Editing a minibinder against a bacterial putative ATP-dependent zinc protease domain-containing protein

Target sequence: MPDGHASRSRGRDGIGDRQRGSTDERTRGVDTRRARLDVIGWREWVTLTDWGVARIKAKIDTGARTSALHAFRLEEYRVDGRPWVRFEIHPHQRSKADALVVTAPVREYRRVKSSNGLVQQRPVVRTSLTVAGHTFPVDLTLTNRDEMGFRMLIGRAALRRRFLIDPAASFLGGH

Starting binder: MTAREIFEKLLKEFIKETGGKLTLKSIQKFVKDFRKEVSDMITRKEYNNYFSEFIREAIKLQK

Folding the sequences together gives this model.
Amino acid sequence: MPDGHASRSRGRDGIGDRQRGSTDERTRGVDTRRARLDVIGWREWVTLTDWGVARIKAKIDTGARTSALHAFRLEEYRVDGRPWVRFEIHPHQRSKADALVVTAPVREYRRVKSSNGLVQQRPVVRTSLTVAGHTFPVDLTLTNRDEMGFRMLIGRAALRRRFLIDPAASFLGGH
Amino acid sequence: MTAREIFEKLLKEFIKETGGKLTLKSIQKFVKDFRKEVSDMITRKEYNNYFSEFIREAIKLQK
């Protein structure tokens, strides 16, 4: 059973919805795109739907293409010769409450430069991400530490054509 | 039987039958048998923990 009962009205937070109509007329997709793009803050509570993570805090990071997630106790293995990972997700910074174990196939490995300049190969996995009522697939680079104080960063690939970002706001998607 | 005892039994069977080799088939068999025997004895979180333990034991046997 999904946790969302029917939302009333569906209104977007803070951004007035303009009735489709009279803008510059032949803008293929521009008015439609703007009318459908919700605004989110520079940080949001999000859901990793397929893995049952009800709520985890994420920072928007437009400087990165690919999203990232702090994976605890990461172990790699193979199934039928293909790479897989097993790891833990800890949604709470100061508690092990709601910690979950995940297994997933590795989609690729990505080179990641650490703050000290060392380059590491990190596995990338795919799951479903829910942000501000929108659910979509996301690739996550699995990291071995919080980045910028967050378990999760949301990069441009997840944001493009879905959201506008208000850098002065937080948690506009709620909960 | 407790969920721990069921897990240990099925883990031993997996090792005997496969030597610890992880394939889609061997994983699916373990999962099917384990879910059937534990039924509603454990939570989803406990199940995931057992599955993670199964994977970790198999990893130990590979190298």
């Amino acid at each position: 059973m999904p946790d969302g009962h029917a939302s009333r009205s569906r209104g977007r937070d803070g951004i007035g919805d303009r009735q489709r109509g009279s803008t510059d007329e032949r803008t293929r997709g521009v008015d439609t795109r703007r009318a459908r793009l919700d605004v989110i803050g520079w940080r949001e509570w999000v859901t990793l739907t397929d893995w049952g993570v009800a709520r985890i805090k994420a920072k928007i990071d437009t400087g990165a293409r690919t999203s990232a997630l702090h994976a605890f106790r990461l172990e790699e293995y193979r199934v039928d010769g293909r790479p897989w990972v097993r790891f833990e997700i800890h949604p709470h910074q100061r508690s092990k409450a709601d910690a979950l174990v995940v297994t997933a196939p590795v989609r690729e490995y990505r080179r990641v430069k650490s703050s000290n300049g060392l380059v590491q190969q990190r596995p990338v996995v795919r799951t479903s991400l829910t942000v501000a009522g929108h659910t979509f697939p996301v690739d996550l680079t699995l990291t071995n530490r919080d980045e910028m104080g967050f378990r999760m960063l949301i990069g441009r690939a997840a944001l493009r054509r879905r959201f506008l970002i208000d850098p002065a706001a937080s948690f506009l998607g709620g909960h | 039987m407790t969920a721990r005892e069921i897990f240990e039994k099925l883990l031993k069977e997996f090792i005997k039958e496969t030597g610890g080799k992880l394939t889609l088939k061997s994983i699916q068999k373990f999962v099917k048998d384990f879910r059937k025997e534990v039924s509603d004895m454990i939570t989803r979180k406990e199940y995931n923990n057992y599955f993670s333990e199964f994977i970790r034991e198999a990893i130990k046997l590979q190298k």

All structures and binding outcomes here are computed predictions, and none comes from an experiment.

1. With R56Y, interaction with the target is predicted to be disfavoured. Binder Arg56, on helix 3, forms a salt bridge with target Glu75 and lies against target Arg86, despite the nearby positive charges of that residue and target Arg73. Tyrosine removes the like-charge pairing but cannot make the salt bridge, and the variant has no reliable docked position. The attraction is probably worth more than the repulsion costs. The starting sequence remains the working design.

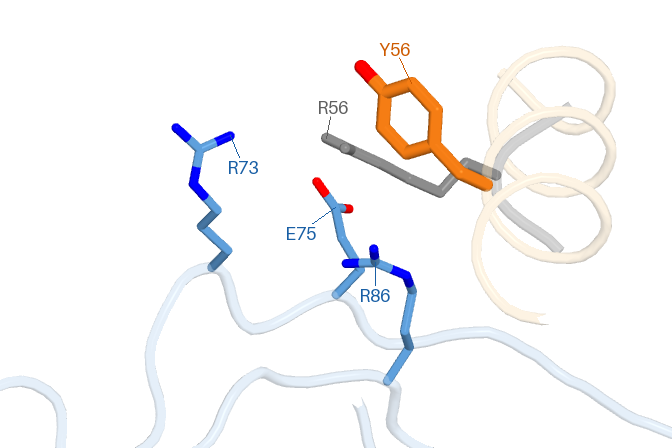
R56Y beside target Arg73, Glu75 and Arg86, with the old side chain in gray, the new one in orange and target residues in blue. Throughout, dashed lines are the polar contacts of just the one model drawn; the discussion ignores those that don't recur across predictions.

2. Predicted binding after I59Y: greatly reduced. In the working design, Ile59 on helix 3 rests against the ring of target Tyr77. A second aromatic ring could in principle stack there, but this candidate cannot be placed on the target with any certainty. A reasonable inference is that the space suits a compact aliphatic side chain and cannot take a long ring with a polar tip. The edit is dropped.

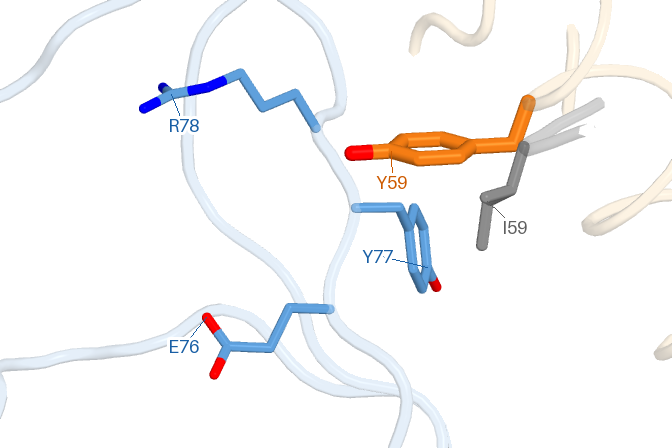
I59Y with target Glu76, Tyr77 and Arg78.

3. S52E is expected to weaken the complex severely. Binder Ser52, on helix 3, hydrogen-bonds to target Arg86 while sitting against target Val101. Glutamate looks like a natural partner for an arginine, yet no dependable binding mode emerges. Size may matter more than charge here, since serine supplies a hydrogen-bonding group in very little space. Ser52 stays.

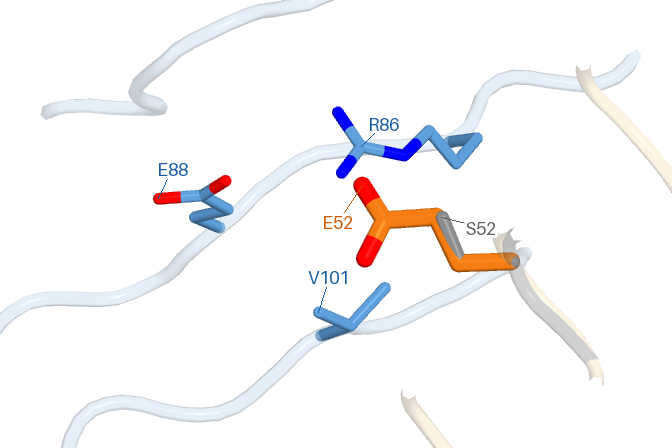
S52E laid onto the earlier design's pose, near target Arg86, Glu88 and Val101.

4. The modelled interaction of the I55F variant loses a great deal of strength against the working design. Binder Ile55 sits one helical turn from Ile59 and shares its partner, target Tyr77. Phenylalanine keeps the position hydrophobic, but the docking becomes uncertain. This suggests that hydrophobicity alone is insufficient, and that the branched isoleucine fits where a broad, flat ring does not. The edit is discarded.

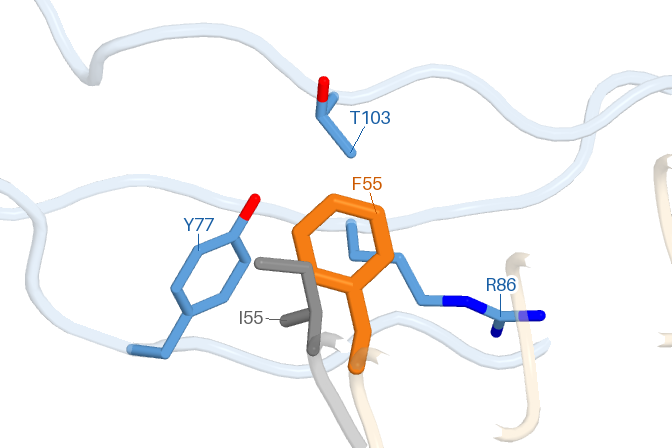
I55F among target Tyr77, Arg86 and Thr103.

5. The F51Y variant is predicted to be a better binder than the working design. Binder Phe51, on helix 3, contacts target Thr103, and Tyr51 does the same. The ring is preserved and only a hydroxyl is added, which may suit the partly polar surroundings of a threonine. No new hydrogen bond appears, however, so the contacts do not explain the gain. F51Y is carried forward.

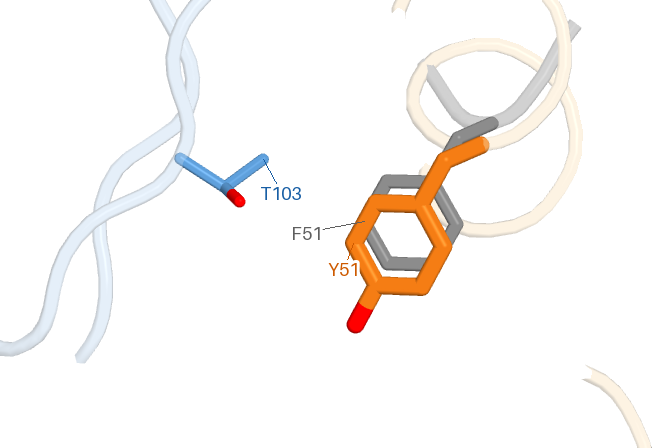
F51Y next to target Thr103.

6. With R56Y, now made alongside binder Tyr51, interaction with the target is again predicted to be disfavoured. This time the new contacts can be read. Binder Tyr56 still leans on target Arg86, the like-charge pairings are gone, and binder Ser52 gains a backbone hydrogen bond with that same arginine. The salt bridge to target Glu75 is lost, though, and apparently these benefits do not repay it. Arg56 stays in the working design.

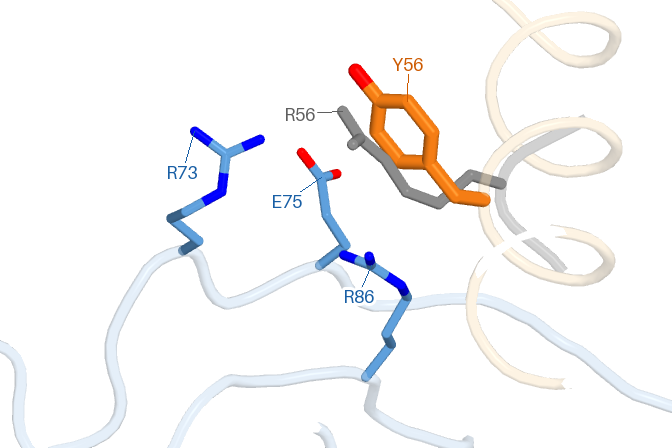
R56Y with target Arg73, Glu75 and Arg86.

7. Computed binding after S52N: sharply reduced. Asparagine is neutral and can form hydrogen bonds, so it is a milder replacement for binder Ser52 than glutamate. Even so, the serine's contacts with target Arg86 and Val101 give way to a poorly defined complex. Since both a charged and a neutral replacement fare badly, limited room is the simplest shared explanation. The edit is not kept.

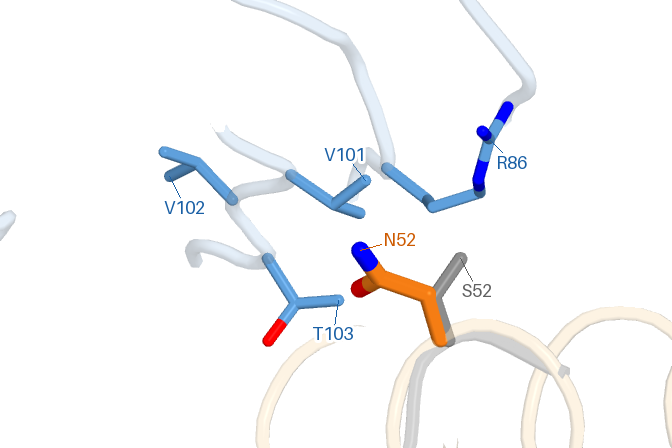
S52N superimposed on the earlier design's pose, with target Arg86, Val101, Val102 and Thr103.

8. R44E is expected to weaken the complex considerably. Binder Arg44, on helix 3, has no persistent contact with the target, yet reversing its charge leaves the candidate without a trustworthy placement. No lost contact accounts for this. Longer-range electrostatics or an effect on the binder's own helix could be responsible, but both are guesses. The working design keeps its arginine.

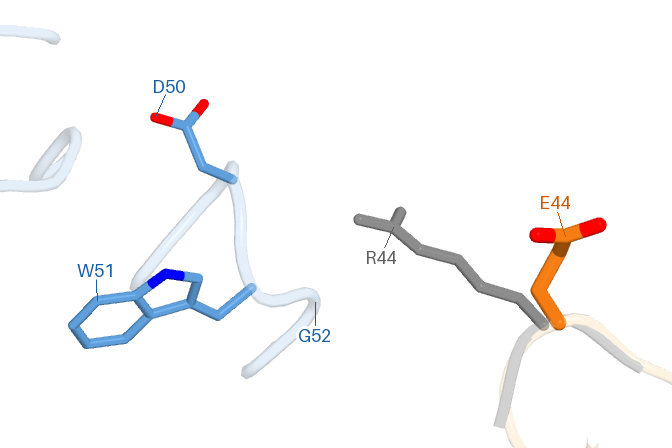
R44E laid onto the earlier design's pose, with target Asp50, Trp51 and Gly52.

9. The predicted interaction of the L22F+K45V+Q62D variant loses much of the working design's strength. Binder Leu22, in a loop, touches target Tyr77 and makes a backbone-to-backbone hydrogen bond with target Asp80. Binder Lys45, on helix 3, hydrogen-bonds to the backbone of target Ala99, while binder Gln62, in a loop, only grazes target Arg78. The edited binder has no clear docked arrangement. Valine cannot supply lysine's side-chain hydrogen bond, and phenylalanine may crowd the tyrosine, but the blame cannot be divided. All three edits are dropped.

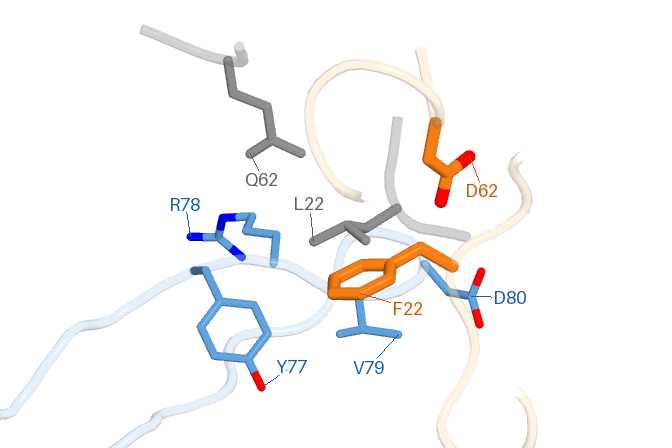
L22F and Q62D with target Tyr77, Arg78, Val79 and Asp80.

10. The N48D variant is modelled as a far worse binder than the working design. Binder Asn48, on helix 3, makes only glancing contact with target Val101, and with aspartate there the binding mode becomes unreliable. The two side chains are almost the same size, so the new negative charge may be unwelcome beside a hydrophobic valine. So light a contact is a thin explanation for so large a loss, however. Asn48 is retained.

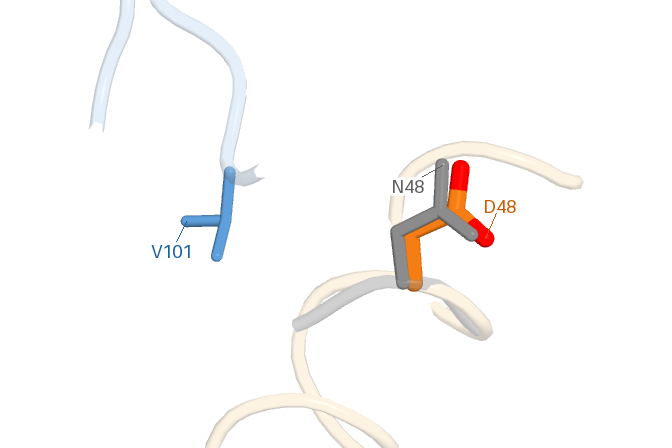
N48D overlaid on the earlier design's pose, beside target Val101.

11. With L24E, interaction with the target is predicted to be favoured. Binder Leu24, on helix 2, uses its backbone to hydrogen-bond to target Asp80. Glutamate preserves that bond and adds a salt bridge to target Arg82, at the price of bringing a negative charge near Asp80. The likely reading is that the new attraction outweighs the repulsion, putting a previously idle side chain to use. L24E joins F51Y in the working design.

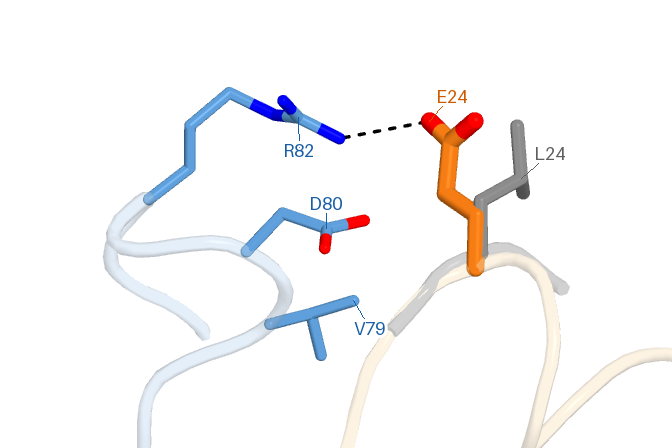
L24E with target Val79, Asp80 and Arg82.

12. Predicted binding after R35V+R56Y+I59V: greatly reduced. Binder position 35, on helix 2, has no lasting target contact before or after. Binder Tyr56 lies against target Glu75 and Arg86 but lacks the salt bridge, Val59 still reaches target Tyr77, and binder Ile55 picks up contact with target Arg86. R56Y is unfavourable alone and probably contributes, while the shorter valine may cover the target's ring less well. The individual shares are unknown, and none of the edits is kept.

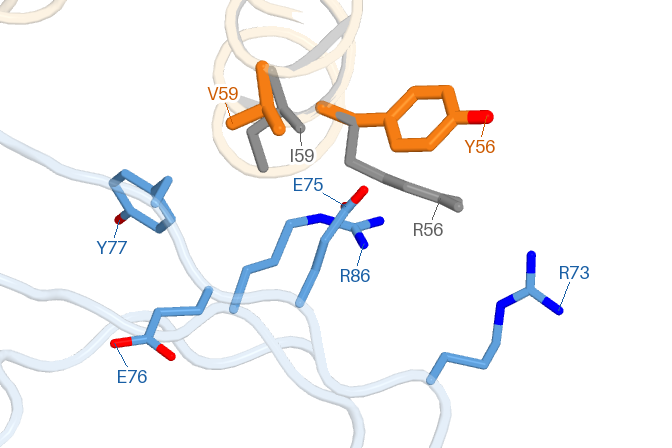
R56Y and I59V with target Arg73, Glu75, Tyr77 and Arg86.

13. R44K+Y47V+I55Y is expected to weaken the complex drastically. All three positions lie on binder helix 3, but only Ile55 has a consistent partner, target Tyr77. After the edits, no convincing docked structure remains. The result agrees with I55F in suggesting that a ring fits poorly at position 55, although the other two edits could also matter. The working design is unchanged.

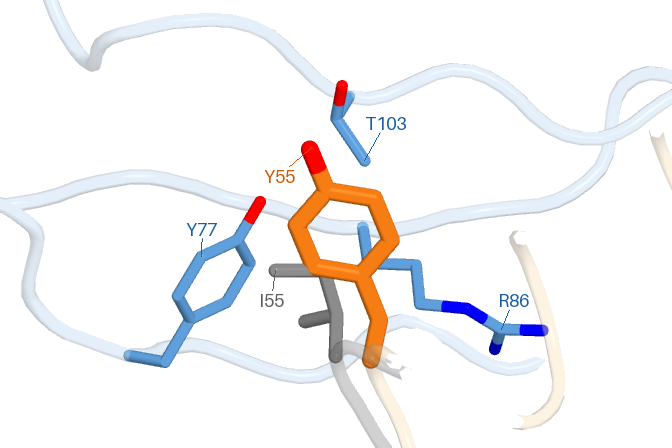
I55Y among target Tyr77, Arg86 and Thr103.

14. The computed interaction of the N49Y variant loses strength against the working design. Binder Asn49, on helix 3, just brushes target Val101, whereas Tyr49 finds no stable partner on the target. The larger side chain therefore buys no extra packing. Losing such a marginal contact does not clearly explain the decline, and the edit is set aside.

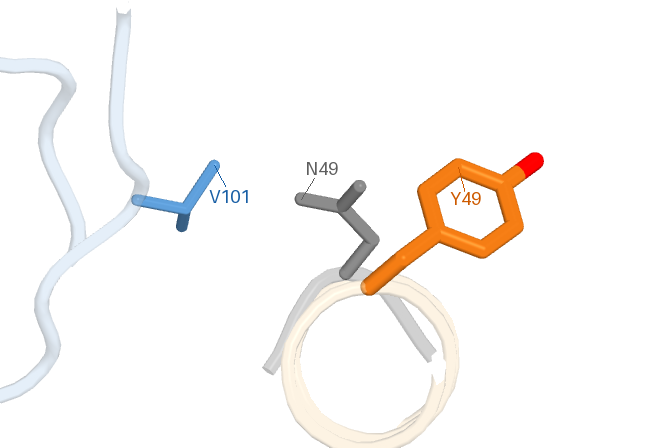
N49Y near target Val101.

15. The L22F+I55F+I59L variant is predicted to be a much worse binder than the working design. These edits replace the aliphatic binder residues gathered around target Tyr77, two with rings and one with a differently branched isomer. Everything stays hydrophobic, yet the binder's position on the target becomes doubtful. I55F is damaging alone and might be sufficient here, so this says little about L22F or I59L individually. The original residues stay.

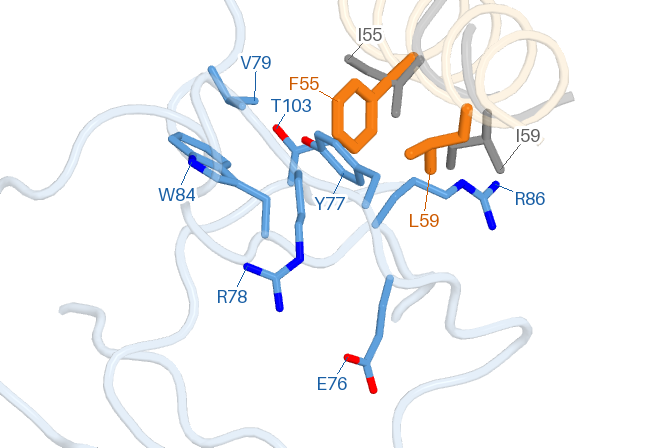
I55F and I59L laid onto the earlier design's pose, with target residues including Tyr77, Val79, Trp84 and Arg86.

16. With K45S+N48V+S52L, interaction with the target is predicted to be strongly disfavoured. The edits run along one face of binder helix 3, where Lys45 bonds to the backbone of target Ala99, Asn48 skims target Val101, and Ser52 bonds to target Arg86. The candidate yields no reliable interface to inspect. Serine may be too short to replace the lysine, and leucine adds bulk at position 52 while removing the hydroxyl, but neither effect is isolated. The set is rejected.

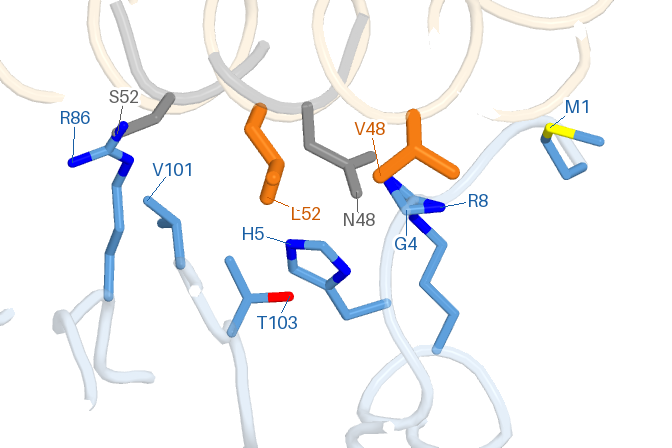
S52L and N48V with target residues including Arg86, Val101 and Thr103.

17. Predicted binding after L10H+Y47F+F54M: improved. Binder position 10 is on helix 1 and positions 47 and 54 are on helix 3, and none holds a regular contact with the target before or after. The visible change is elsewhere, as binder Leu22 now also nestles against target Val79. The edits may shift how the helices sit together and present the loop, but that is an inference, and no single edit can take the credit. All three are carried forward.

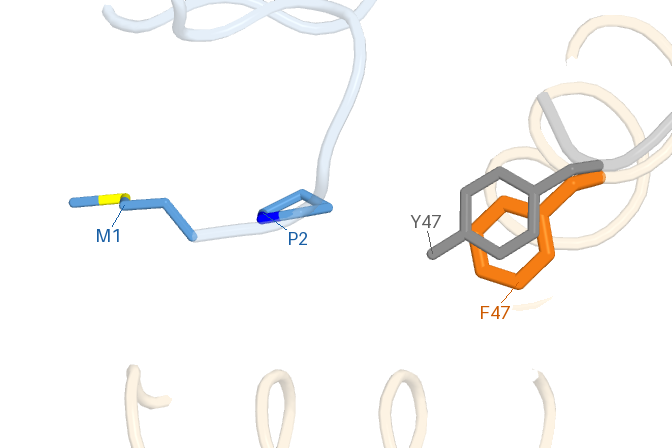
Y47F with target Met1 and Pro2.

The best design overall carries L10H+L24E+Y47F+F51Y+F54M. It is predicted to bind far better than the starting sequence, with a confidently modelled interface.

Final binder: MTAREIFEKHLKEFIKETGGKLTEKSIQKFVKDFRKEVSDMITRKEFNNYYSEMIREAIKLQK

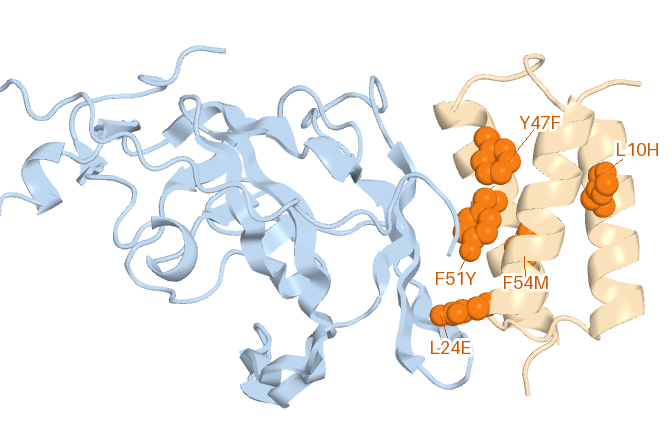
The whole final complex, with the target in pale blue, the binder in pale orange and side chains that differ from the start as orange spheres.

For this target, the predictions favour aliphatic side chains over the strand residues Tyr77 and Val79. Binder Leu22, Ile55 and Ile59 meet the tyrosine, while binder Leu22 and Ile27 cover the valine. Next to this patch, target Asp80 is held by hydrogen bonds from the backbone of binder residues 22 and 24, with binder Thr23 resting against it. Glutamate is preferred over leucine at position 24, although its salt bridge to target Arg82 does not persist in the final model.

Along binder helix 3, the predictions favour a small hydrogen-bonding serine at 52 facing target Arg86, arginine at 56 to pair with target Glu75, and tyrosine at 51 against target Thr103. Binder Lys45 reaches the backbone of target Ala99, though it is never edited alone. The binder changes to avoid are aromatic rings at 55 and 59, tyrosine at 49 or 56, larger side chains at 52, and negative charge at 44 or 48. The predicted gains come from leaving the close-fitting residues intact while adjusting those beside and behind them.